Substitutions in a nanobody designed against a fish galectin

The starting design is a 115-residue nanobody modelled against a sheet-forming region of a galectin from a ray-finned fish. All structures and outcomes here are computational predictions, and none comes from an assay.

Target: MTSNVLIQNMAFKPGQVMKIKGTVAEETCSFAFNLGKDSQEYSLHFNPRFNEHGDSQTIVCNSMSDGVWGEEHRDSEFPFELGKETKVYITYQNDAFEIKLTNDHVVKFPNRYGNQTLNHLAVDGGFKMISFKVL

Starting nanobody: QVQLQESGGGLVQAGGSLRLSCAVSGITVSDNAMYWYRQAPGKQRELVAIILIDGVIAYADSAKGRFTISRDNTKNTVYLQMDNLKPEDTAVYYCNAFWRNRDYWGQGTQVTVSS

Backbone model:
């Protein structure tokens, strides 16, 4: 079972931290958090891949504008497990996003589109969201 | 002993409204994320709306602007108000909870929207 959850109007600004808690599906190839201005501009695409596009247990991050993806950043530290609950903290900074995982590993991805207020979070793939908070 | 029971479905003309209810026992709706899903014939079950533990609400694109999820903590009940219904909204609607690493589902309530 896959779901596409959309949260809007959260007014996420530089200096804030977003906490997302949920459960990874028992069987999924990947899940993604698409954080941005709207559905056409993702300042952060955070995509843990269990087995997708030739990737095994790899976190892929990118940005997108008008359907055009930027340069991928990849991280092999992979604290996600199928069927398990997890927490992700996303810190929005002037020059980067810092994504803190349950093993205290931090994935860093550049802020390519400036310090705008982000009002769009789409959650795709095998992730069932349980709680969401801007701290 | 977690039980979810949906009600409020039925036959309605396009443009009409229905309010679905999900009576919950065995868990507290204010302490748990609660979900509405639907399944049309021949299609996979799809998410419609979520009310999260912290009260944050999210909708699928197909439901945005027309459906409203809410809960009544004193009645331990979750609602789905469906307005401006369209024939493509025809489906069995399911209430869902995730608790202690398990999904719990109601038996569903049929919504049929005629043109």
């Amino acid at each position: 079972m896959t779901s596409n959850v959309l949260i809007q109007n959260m007014a996420f600004k530089p200096g804030q931290v977003m906490k997302i808690k949920g459960t990874v599906a028992e069987e999924t190839c990947s899940f993604a958090f698409n954080l941005g201005k709207d559905s056409q501009e993702y300042s952060l695409h955070f995509n843990p891949r269990f087995n997708e596009h030739g990737d095994s247990q790899t976190i892929v991050c990118n940005s997108m504008s008008d359907g055009v993806w930027g340069e991928e950043h990849r991280d092999s530290e992979f604290p996600f497990e199928l069927g398990k609950e997890t927490k992700v903290y996303i810190t929005y900074q002037n020059d980067a996003f810092e994504i803190k995982l349950t093993n205290d590993h931090v994935v860093k991805f550049p802020n390519r589109y400036g310090n705008q207020t982000l009002n769009h979070l789409a959650v795709d793939g095998g992730f069932k969201m349980i709680s969401f908070k801007v701290l | 002993q977690v039980q979810l029971q949906e009600s409020g479905g039925g036959l309605v003309q396009a443009g009409g409204s229905l309010r679905l209810s999900c009576a919950v026992s065995g868990i507290t709706v204010s302490d748990n994320a609660m979900y509405w899903y639907r399944q049309a014939p021949g299609k996979q079950r799809e998410l419609v709306a979520i009310i999260l533990i912290d009260g944050v609400i999210a909708y699928a694109d197909s439901a945005k602007g027309r459906f409203t999820i809410s809960r009544d903590n004193t009645k331990n009940t979750v609602y789905l108000q469906m307005d401006n219904l369209k024939p493509e909204d025809t489906a069995v609607y399911y209430c869902n909870a995730f608790w202690r690493n398990r999904d719990y589902w109601g038996q569903g309530t049929q919504v049929t929207v005629s043109s």

Numbering is sequential along each chain, not by an antibody scheme. Residues belong to the nanobody unless marked as the target's.

CDR2 lies along target residues 129 to 132, with Ile53 pairing backbone to backbone with target Ile130. Tyr35, Asn96, Phe98 and Asp103 surround target Lys128, while Leu47 and Ile50 rest on target Val5. Each design is compared with the parent sequence, the best so far.

1. Q: Is Asp54 to Gln with Val56 to Ser predicted to bind more or less tightly than the parent sequence? A: Much less tightly. In CDR2, Asp54 touches target Ser131 and hydrogen-bonds to the backbone of target Phe132, a residue Val56 also rests on. The variant has no reliable pose, and the effects of losing a charge and a nonpolar contact cannot be separated.

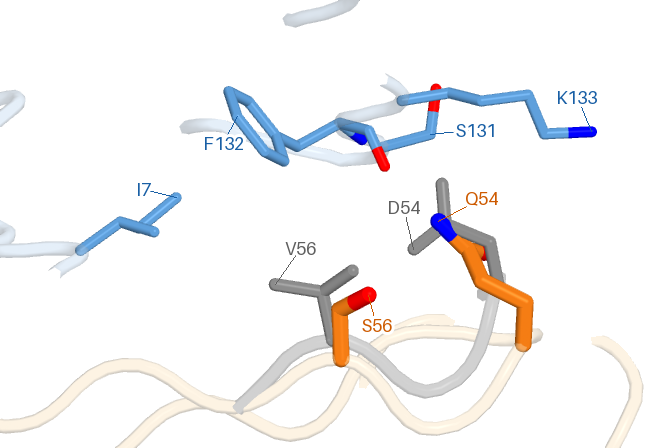
Asp54 to Gln and Val56 to Ser near target Ser131 and Phe132, with old side chains gray, new ones orange and target residues blue. Dashes in these pictures mark polar contacts in a single prediction; some don't hold up in repeat predictions, and the text doesn't count them.

2. Q: Does Ile50 to Tyr with Val56 to Leu raise predicted binding? A: No, it lowers it sharply. The original residues cover target Val5 and Phe132 respectively. Both replacements are larger and may crowd these contacts, but no dependable pose emerges to show it.

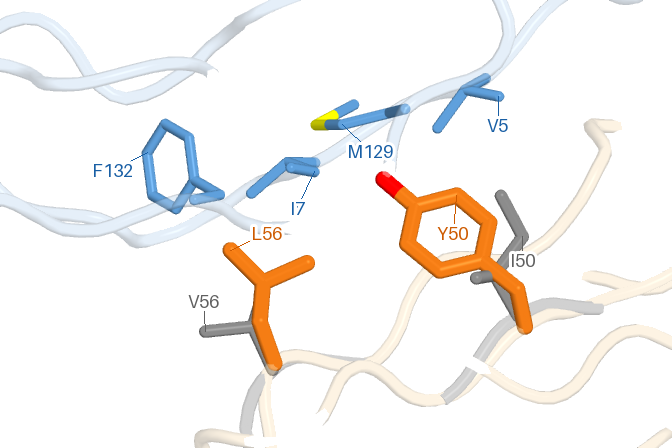
Ile50 to Tyr and Val56 to Leu near target Val5 and Phe132.

3. Q: What's the verdict on Val56 to Thr? A: Very unfavourable, with much weaker predicted binding. Threonine has nearly valine's shape but trades a methyl for a hydroxyl, and the model can no longer place the nanobody with confidence. The contact with target Phe132 probably needs a nonpolar partner.

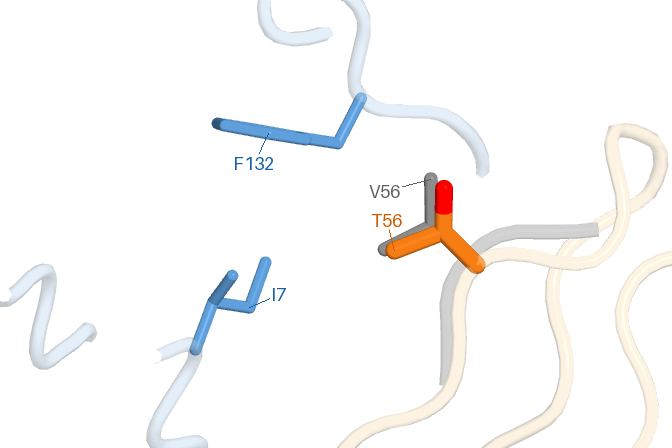
Val56 to Thr beside target Ile7 and Phe132.

4. Q: Is Leu52 to Trp harmful or helpful to the modelled complex? A: Harmful. Leu52, in CDR2, lies against all of target residues 129 to 132. The variant docks differently, with Trp52 touching target Ser63, Gly70 and Arg112 and hydrogen-bonding to target Tyr113. The indole is probably too bulky for the original site.

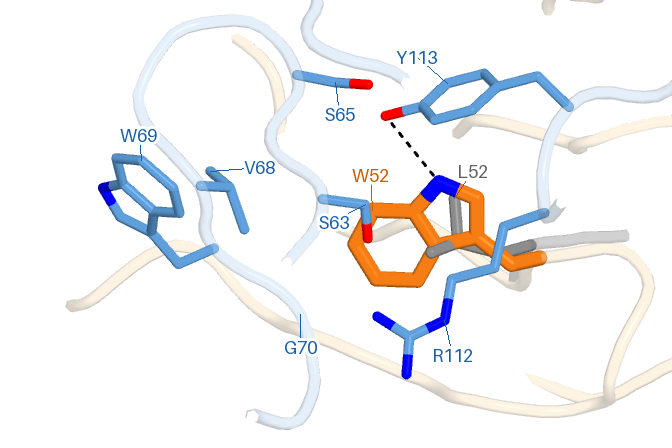
Leu52 to Trp near target Ser63, Gly70, Arg112 and Tyr113, with the old binder laid onto the new pose.

5. Q: Is Tyr35 to Ser with Phe98 to Tyr a predicted upgrade? A: No, a steep downgrade. Tyr35, in CDR1, leans on target Lys128 and hydrogen-bonds to the backbone of target Met129. Phe98, in CDR3, touches target Thr23, Lys128 and Ile130. No trustworthy pose remains. Serine is probably too short for tyrosine's role, though either substitution could be responsible.

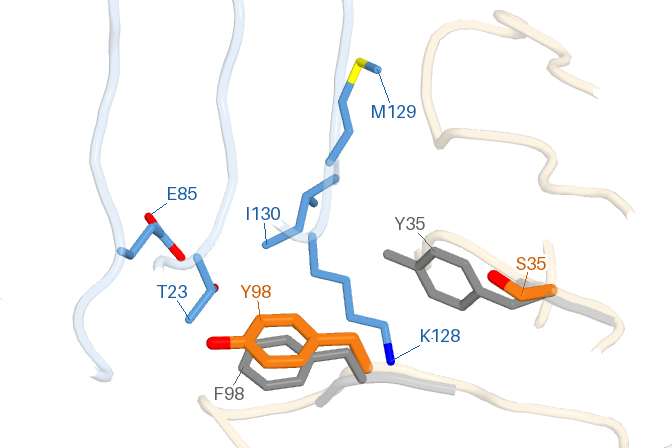
Tyr35 to Ser and Phe98 to Tyr around target Lys128, Met129 and Ile130.

6. Q: Should Ala58 to Leu with Phe98 to Tyr bind more or less tightly? A: Much less tightly, by prediction. Ala58, in CDR2, only grazes target residues 5 to 7, and the variant finds no convincing pose. Leucine adds bulk there, while tyrosine adds a hydroxyl near target Ile130. Neither is tested alone.

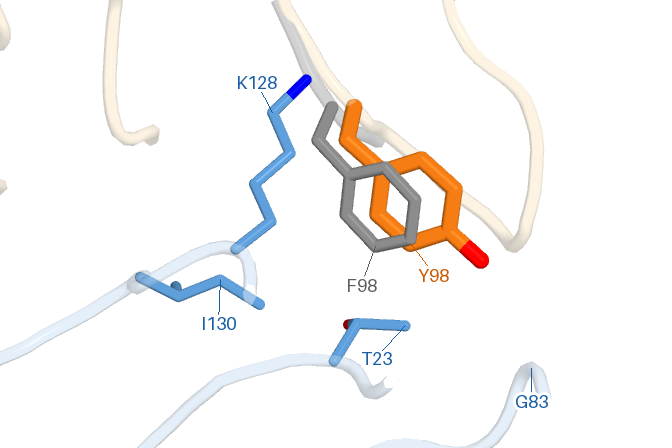
Phe98 to Tyr near target Thr23, Lys128 and Ile130.

7. Q: Does Phe98 to Asn with Asp103 to Tyr raise predicted binding? A: No, it falls a long way. This CDR3 pair removes both a nonpolar surface and the salt bridge from Asp103 to target Lys128. Either loss might explain why the pose becomes uncertain.

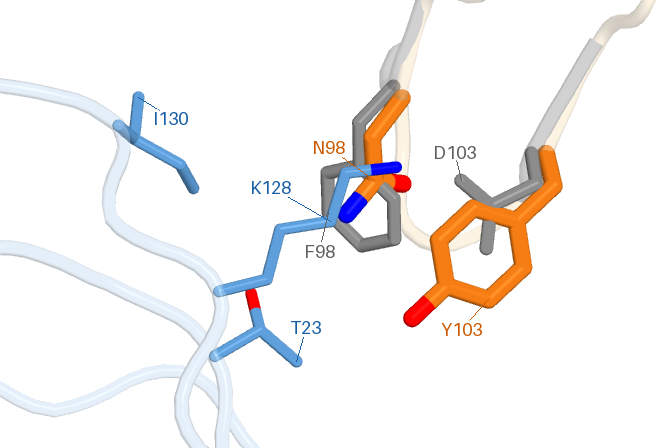
Phe98 to Asn and Asp103 to Tyr near target Lys128 and Ile130.

8. Q: What's the verdict on Phe98 to Ile? A: Favourable: predicted binding improves. Ile98 keeps the contacts with target Lys128 and Ile130 but gives up target Thr23. Tyr37 gains a contact with target Lys128, while Arg45, Ile53 and Asp54 lose theirs with target Met1, Ile130 and Ser131 respectively. A smaller aliphatic side chain may let the nanobody settle better around the lysine. Ile98 joins the parent sequence.

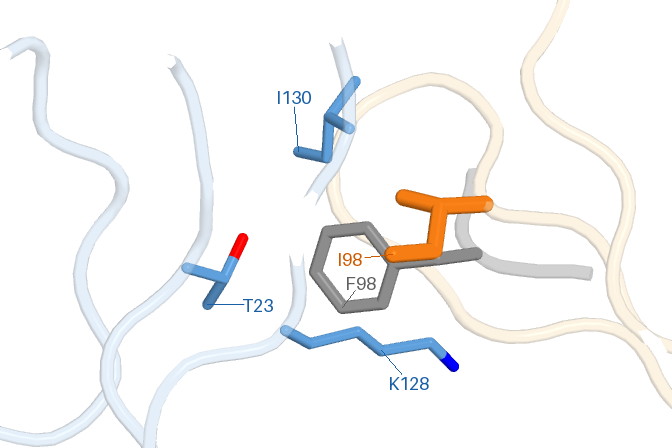
Phe98 to Ile beside target Thr23, Lys128 and Ile130.

9. Q: Is Leu52 to Gly harmful or helpful to the modelled complex? A: Very harmful. Glycine removes the side chain covering target residues 129 to 132, and no reliable pose is found. The site apparently needs filling, and added loop flexibility may also matter.

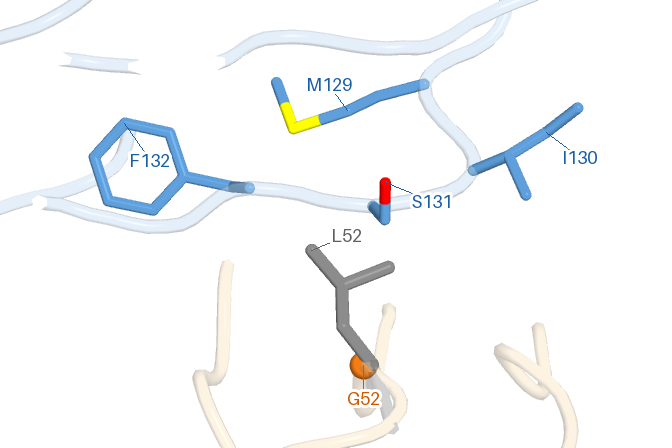
Leu52 to Gly opposite target Met129, Ile130, Ser131 and Phe132.

10. Q: Is Asp54 to Glu a predicted upgrade? A: Yes, an upgrade. In the current parent sequence, Asp54 only brushes target Lys133. Glu54 lies against target Ser131 and Lys133 and hydrogen-bonds to target Ser131 and the backbone of target Phe132. The extra methylene seems to bring the carboxylate within reach. Ile53 also regains target Ile130, and Ala58 meets target Val5. Glu54 is carried forward.

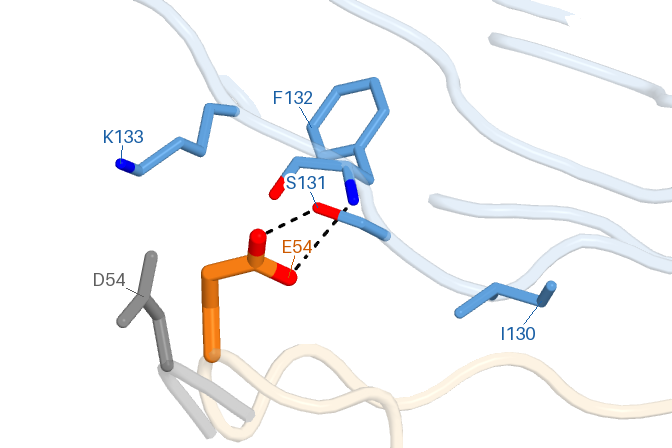
Asp54 to Glu beside target Ser131, Phe132 and Lys133.

11. Q: Is Leu52 to Lys with Ala58 to Ile predicted to bind more or less tightly? A: Much less tightly. Lysine brings a charge to where leucine touches nonpolar target Met129, Ile130 and Phe132, and isoleucine enlarges the residue against target Val5. Either could account for the lack of a credible pose.

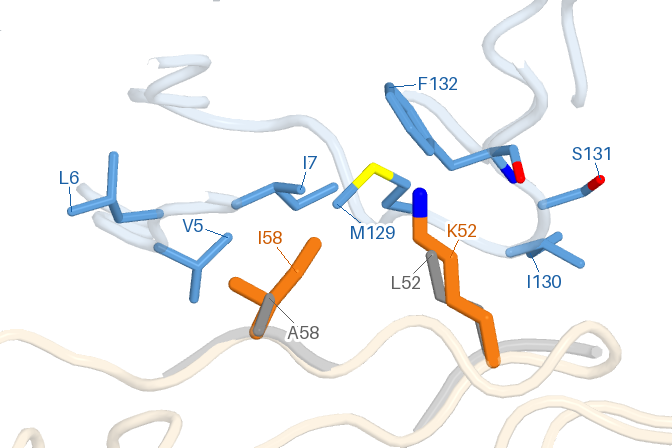
Leu52 to Lys and Ala58 to Ile near target Val5, Met129, Ile130 and Phe132.

12. Q: Does Ile57 to Thr with Ala58 to Gly raise predicted binding? A: It does. Ile57 skims target Leu6 and Ile7, and Thr57 skims only the latter. Ala58 rests on target Val5, whereas Gly58 just grazes target residues 5 to 7. These contacts do not explain the gain, and neither substitution can be credited alone. Both enter the parent sequence.

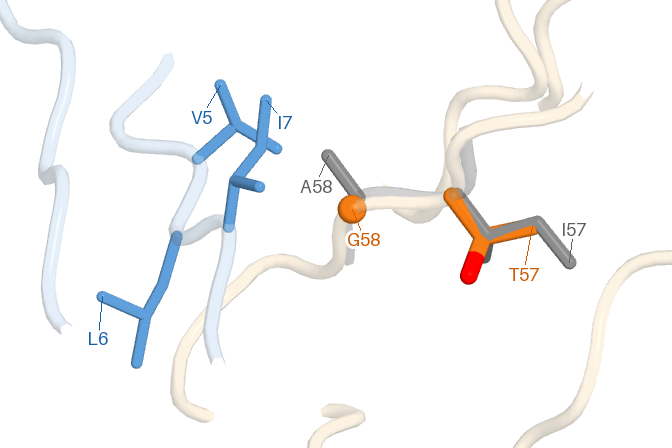
Ile57 to Thr and Ala58 to Gly alongside target Val5, Leu6 and Ile7.

13. Q: What's the verdict on Ile53 to Leu with Val56 to Ile? A: Unfavourable, with weaker predicted binding. Leu53 preserves the backbone hydrogen bond and packing with target Ile130. Val56 now touches both target Ile7 and Phe132, but Ile56 keeps only Phe132. That suggests a shape-sensitive fit, although Leu53 may contribute.

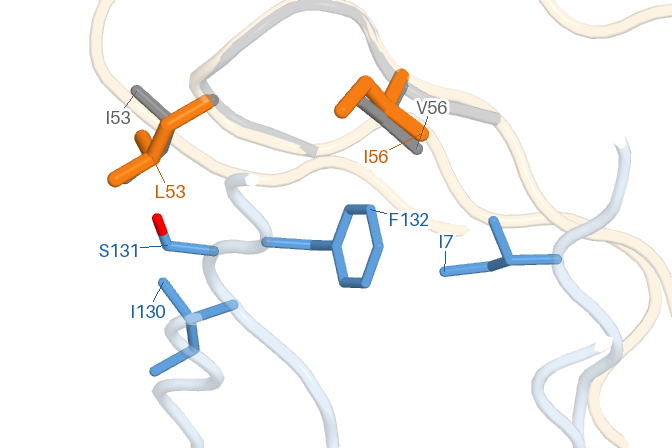
Ile53 to Leu and Val56 to Ile near target Ile7, Ile130 and Phe132.

14. Q: Is Ile50 to Tyr with Leu52 to Phe harmful or helpful to the modelled complex? A: Very harmful. Tyr50 keeps target Val5 and adds a hydrogen bond to the backbone of target Leu6. Phe52 trades target Ser131 for Val5, and Lys64 bonds to target Gln8. However, Val56 loses target Ile7 and Phe132, and Tyr59 loses its backbone pairing with target Leu6. The two rings may push their neighbours off the target.

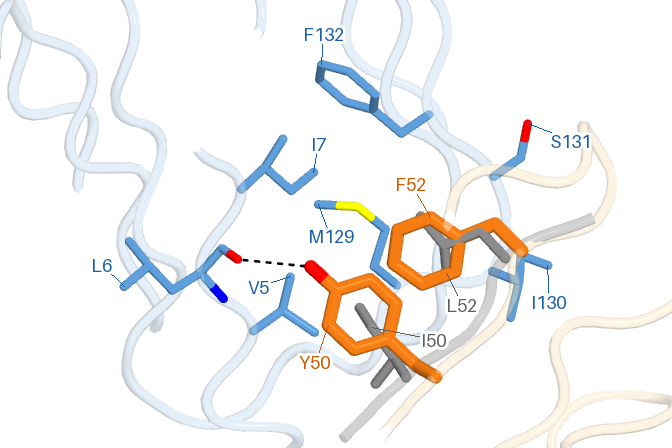
Ile50 to Tyr and Leu52 to Phe near target Val5, Leu6, Met129 and Phe132.

15. Q: Is Gly58 to Met with Tyr59 to Trp a predicted upgrade? A: No, a downgrade. Met58 presses on target residues 5 to 7 and Met129, where glycine makes little contact. Trp59 keeps the backbone bond to target Leu6 and adds packing on target Leu6 and Gln8, while Lys64 loses target Leu6. The added contacts do not explain the decline, though crowding is possible.

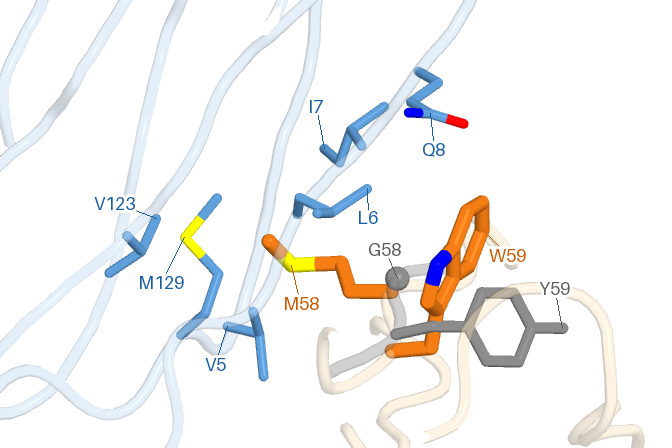
Gly58 to Met and Tyr59 to Trp near target Val5, Leu6, Gln8 and Met129.

16. Q: Is Ile98 to Val predicted to bind more or less tightly? A: About equally. The shorter valine keeps target Lys128 but no longer reaches target Ile130, so that contact appears dispensable here. The parent sequence retains Ile98.

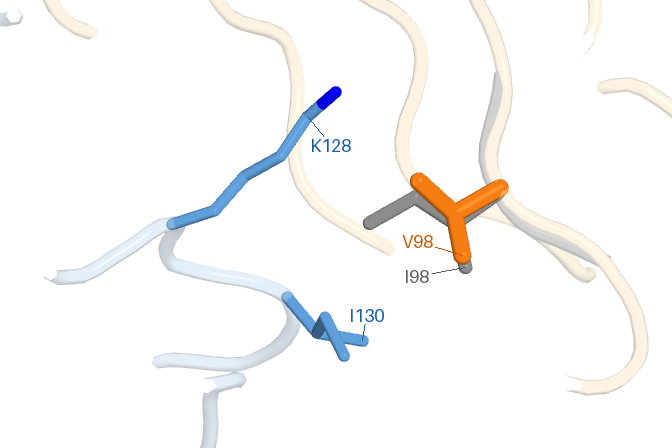
Ile98 to Val beside target Lys128 and Ile130.

17. Q: Does Leu52 to Asp raise predicted binding? A: No, it drops steeply. Leucine's place against target residues 129 to 132 is largely nonpolar, and burying a carboxylate there is likely costly. The model offers no dependable pose.

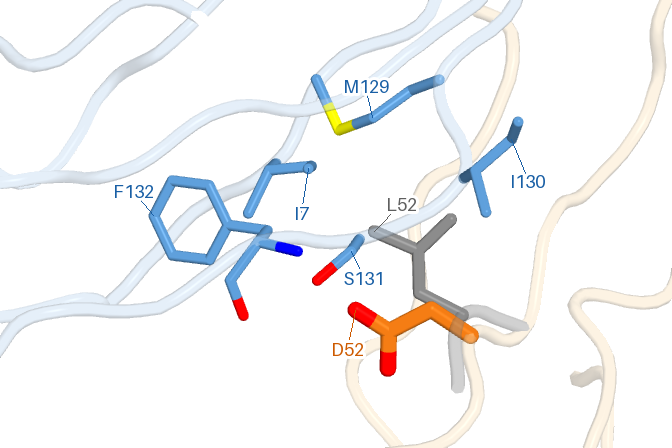
Leu52 to Asp facing target Met129, Ile130 and Phe132.

18. Q: What's the verdict on Gly58 to Val? A: Unfavourable: predicted binding weakens. Val58 packs against target Val5, which glycine only grazes. Ile98 picks up target Thr23, and Asn101 reaches target Lys84 and the backbone of target Glu85. But Leu52 loses target Ser131, and Val56 loses target Ile7 and Phe132. The branched side chain may tilt CDR2 away.

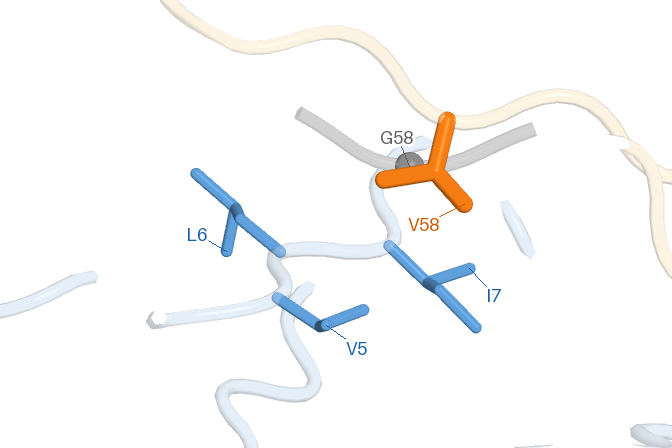
Gly58 to Val alongside target Val5, Leu6 and Ile7.

The best design is number 12, carrying Asp54 to Glu, Ile57 to Thr, Ala58 to Gly and Phe98 to Ile. Its predicted binding is far better than the starting design's, and its interface is modelled with confidence.

Final nanobody: QVQLQESGGGLVQAGGSLRLSCAVSGITVSDNAMYWYRQAPGKQRELVAIILIEGVTGYADSAKGRFTISRDNTKNTVYLQMDNLKPEDTAVYYCNAIWRNRDYWGQGTQVTVSS

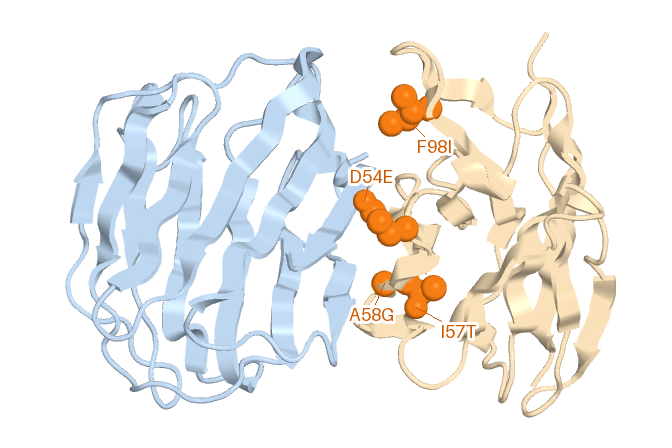
The final complex, with the target pale blue, the nanobody pale orange and side chains that differ from the start as orange spheres.

For this target, the predictions favor a CDR2 that fits closely against target residues 5 to 7 and 129 to 133. They favor mid-sized nonpolar leucine at 52, valine at 56 against target Ile7 and Phe132, and glutamate at 54 to reach the polar groups of target Ser131 and Phe132. Ile50 covers target Val5, and Ile53 and Tyr59 supply backbone hydrogen bonds. Glycine at 58 does best, though it arrives together with Thr57.

Around target Lys128, the favored design keeps Tyr35, Tyr37, Asn96 and the Asp103 salt bridge, none tested alone, with aliphatic isoleucine or valine at 98. The predictions argue against charge, aromatic bulk or glycine at 52, a polar group at 56, and larger side chains at 58. Additional contacts are of little use when they come at the expense of the existing CDR2 fit.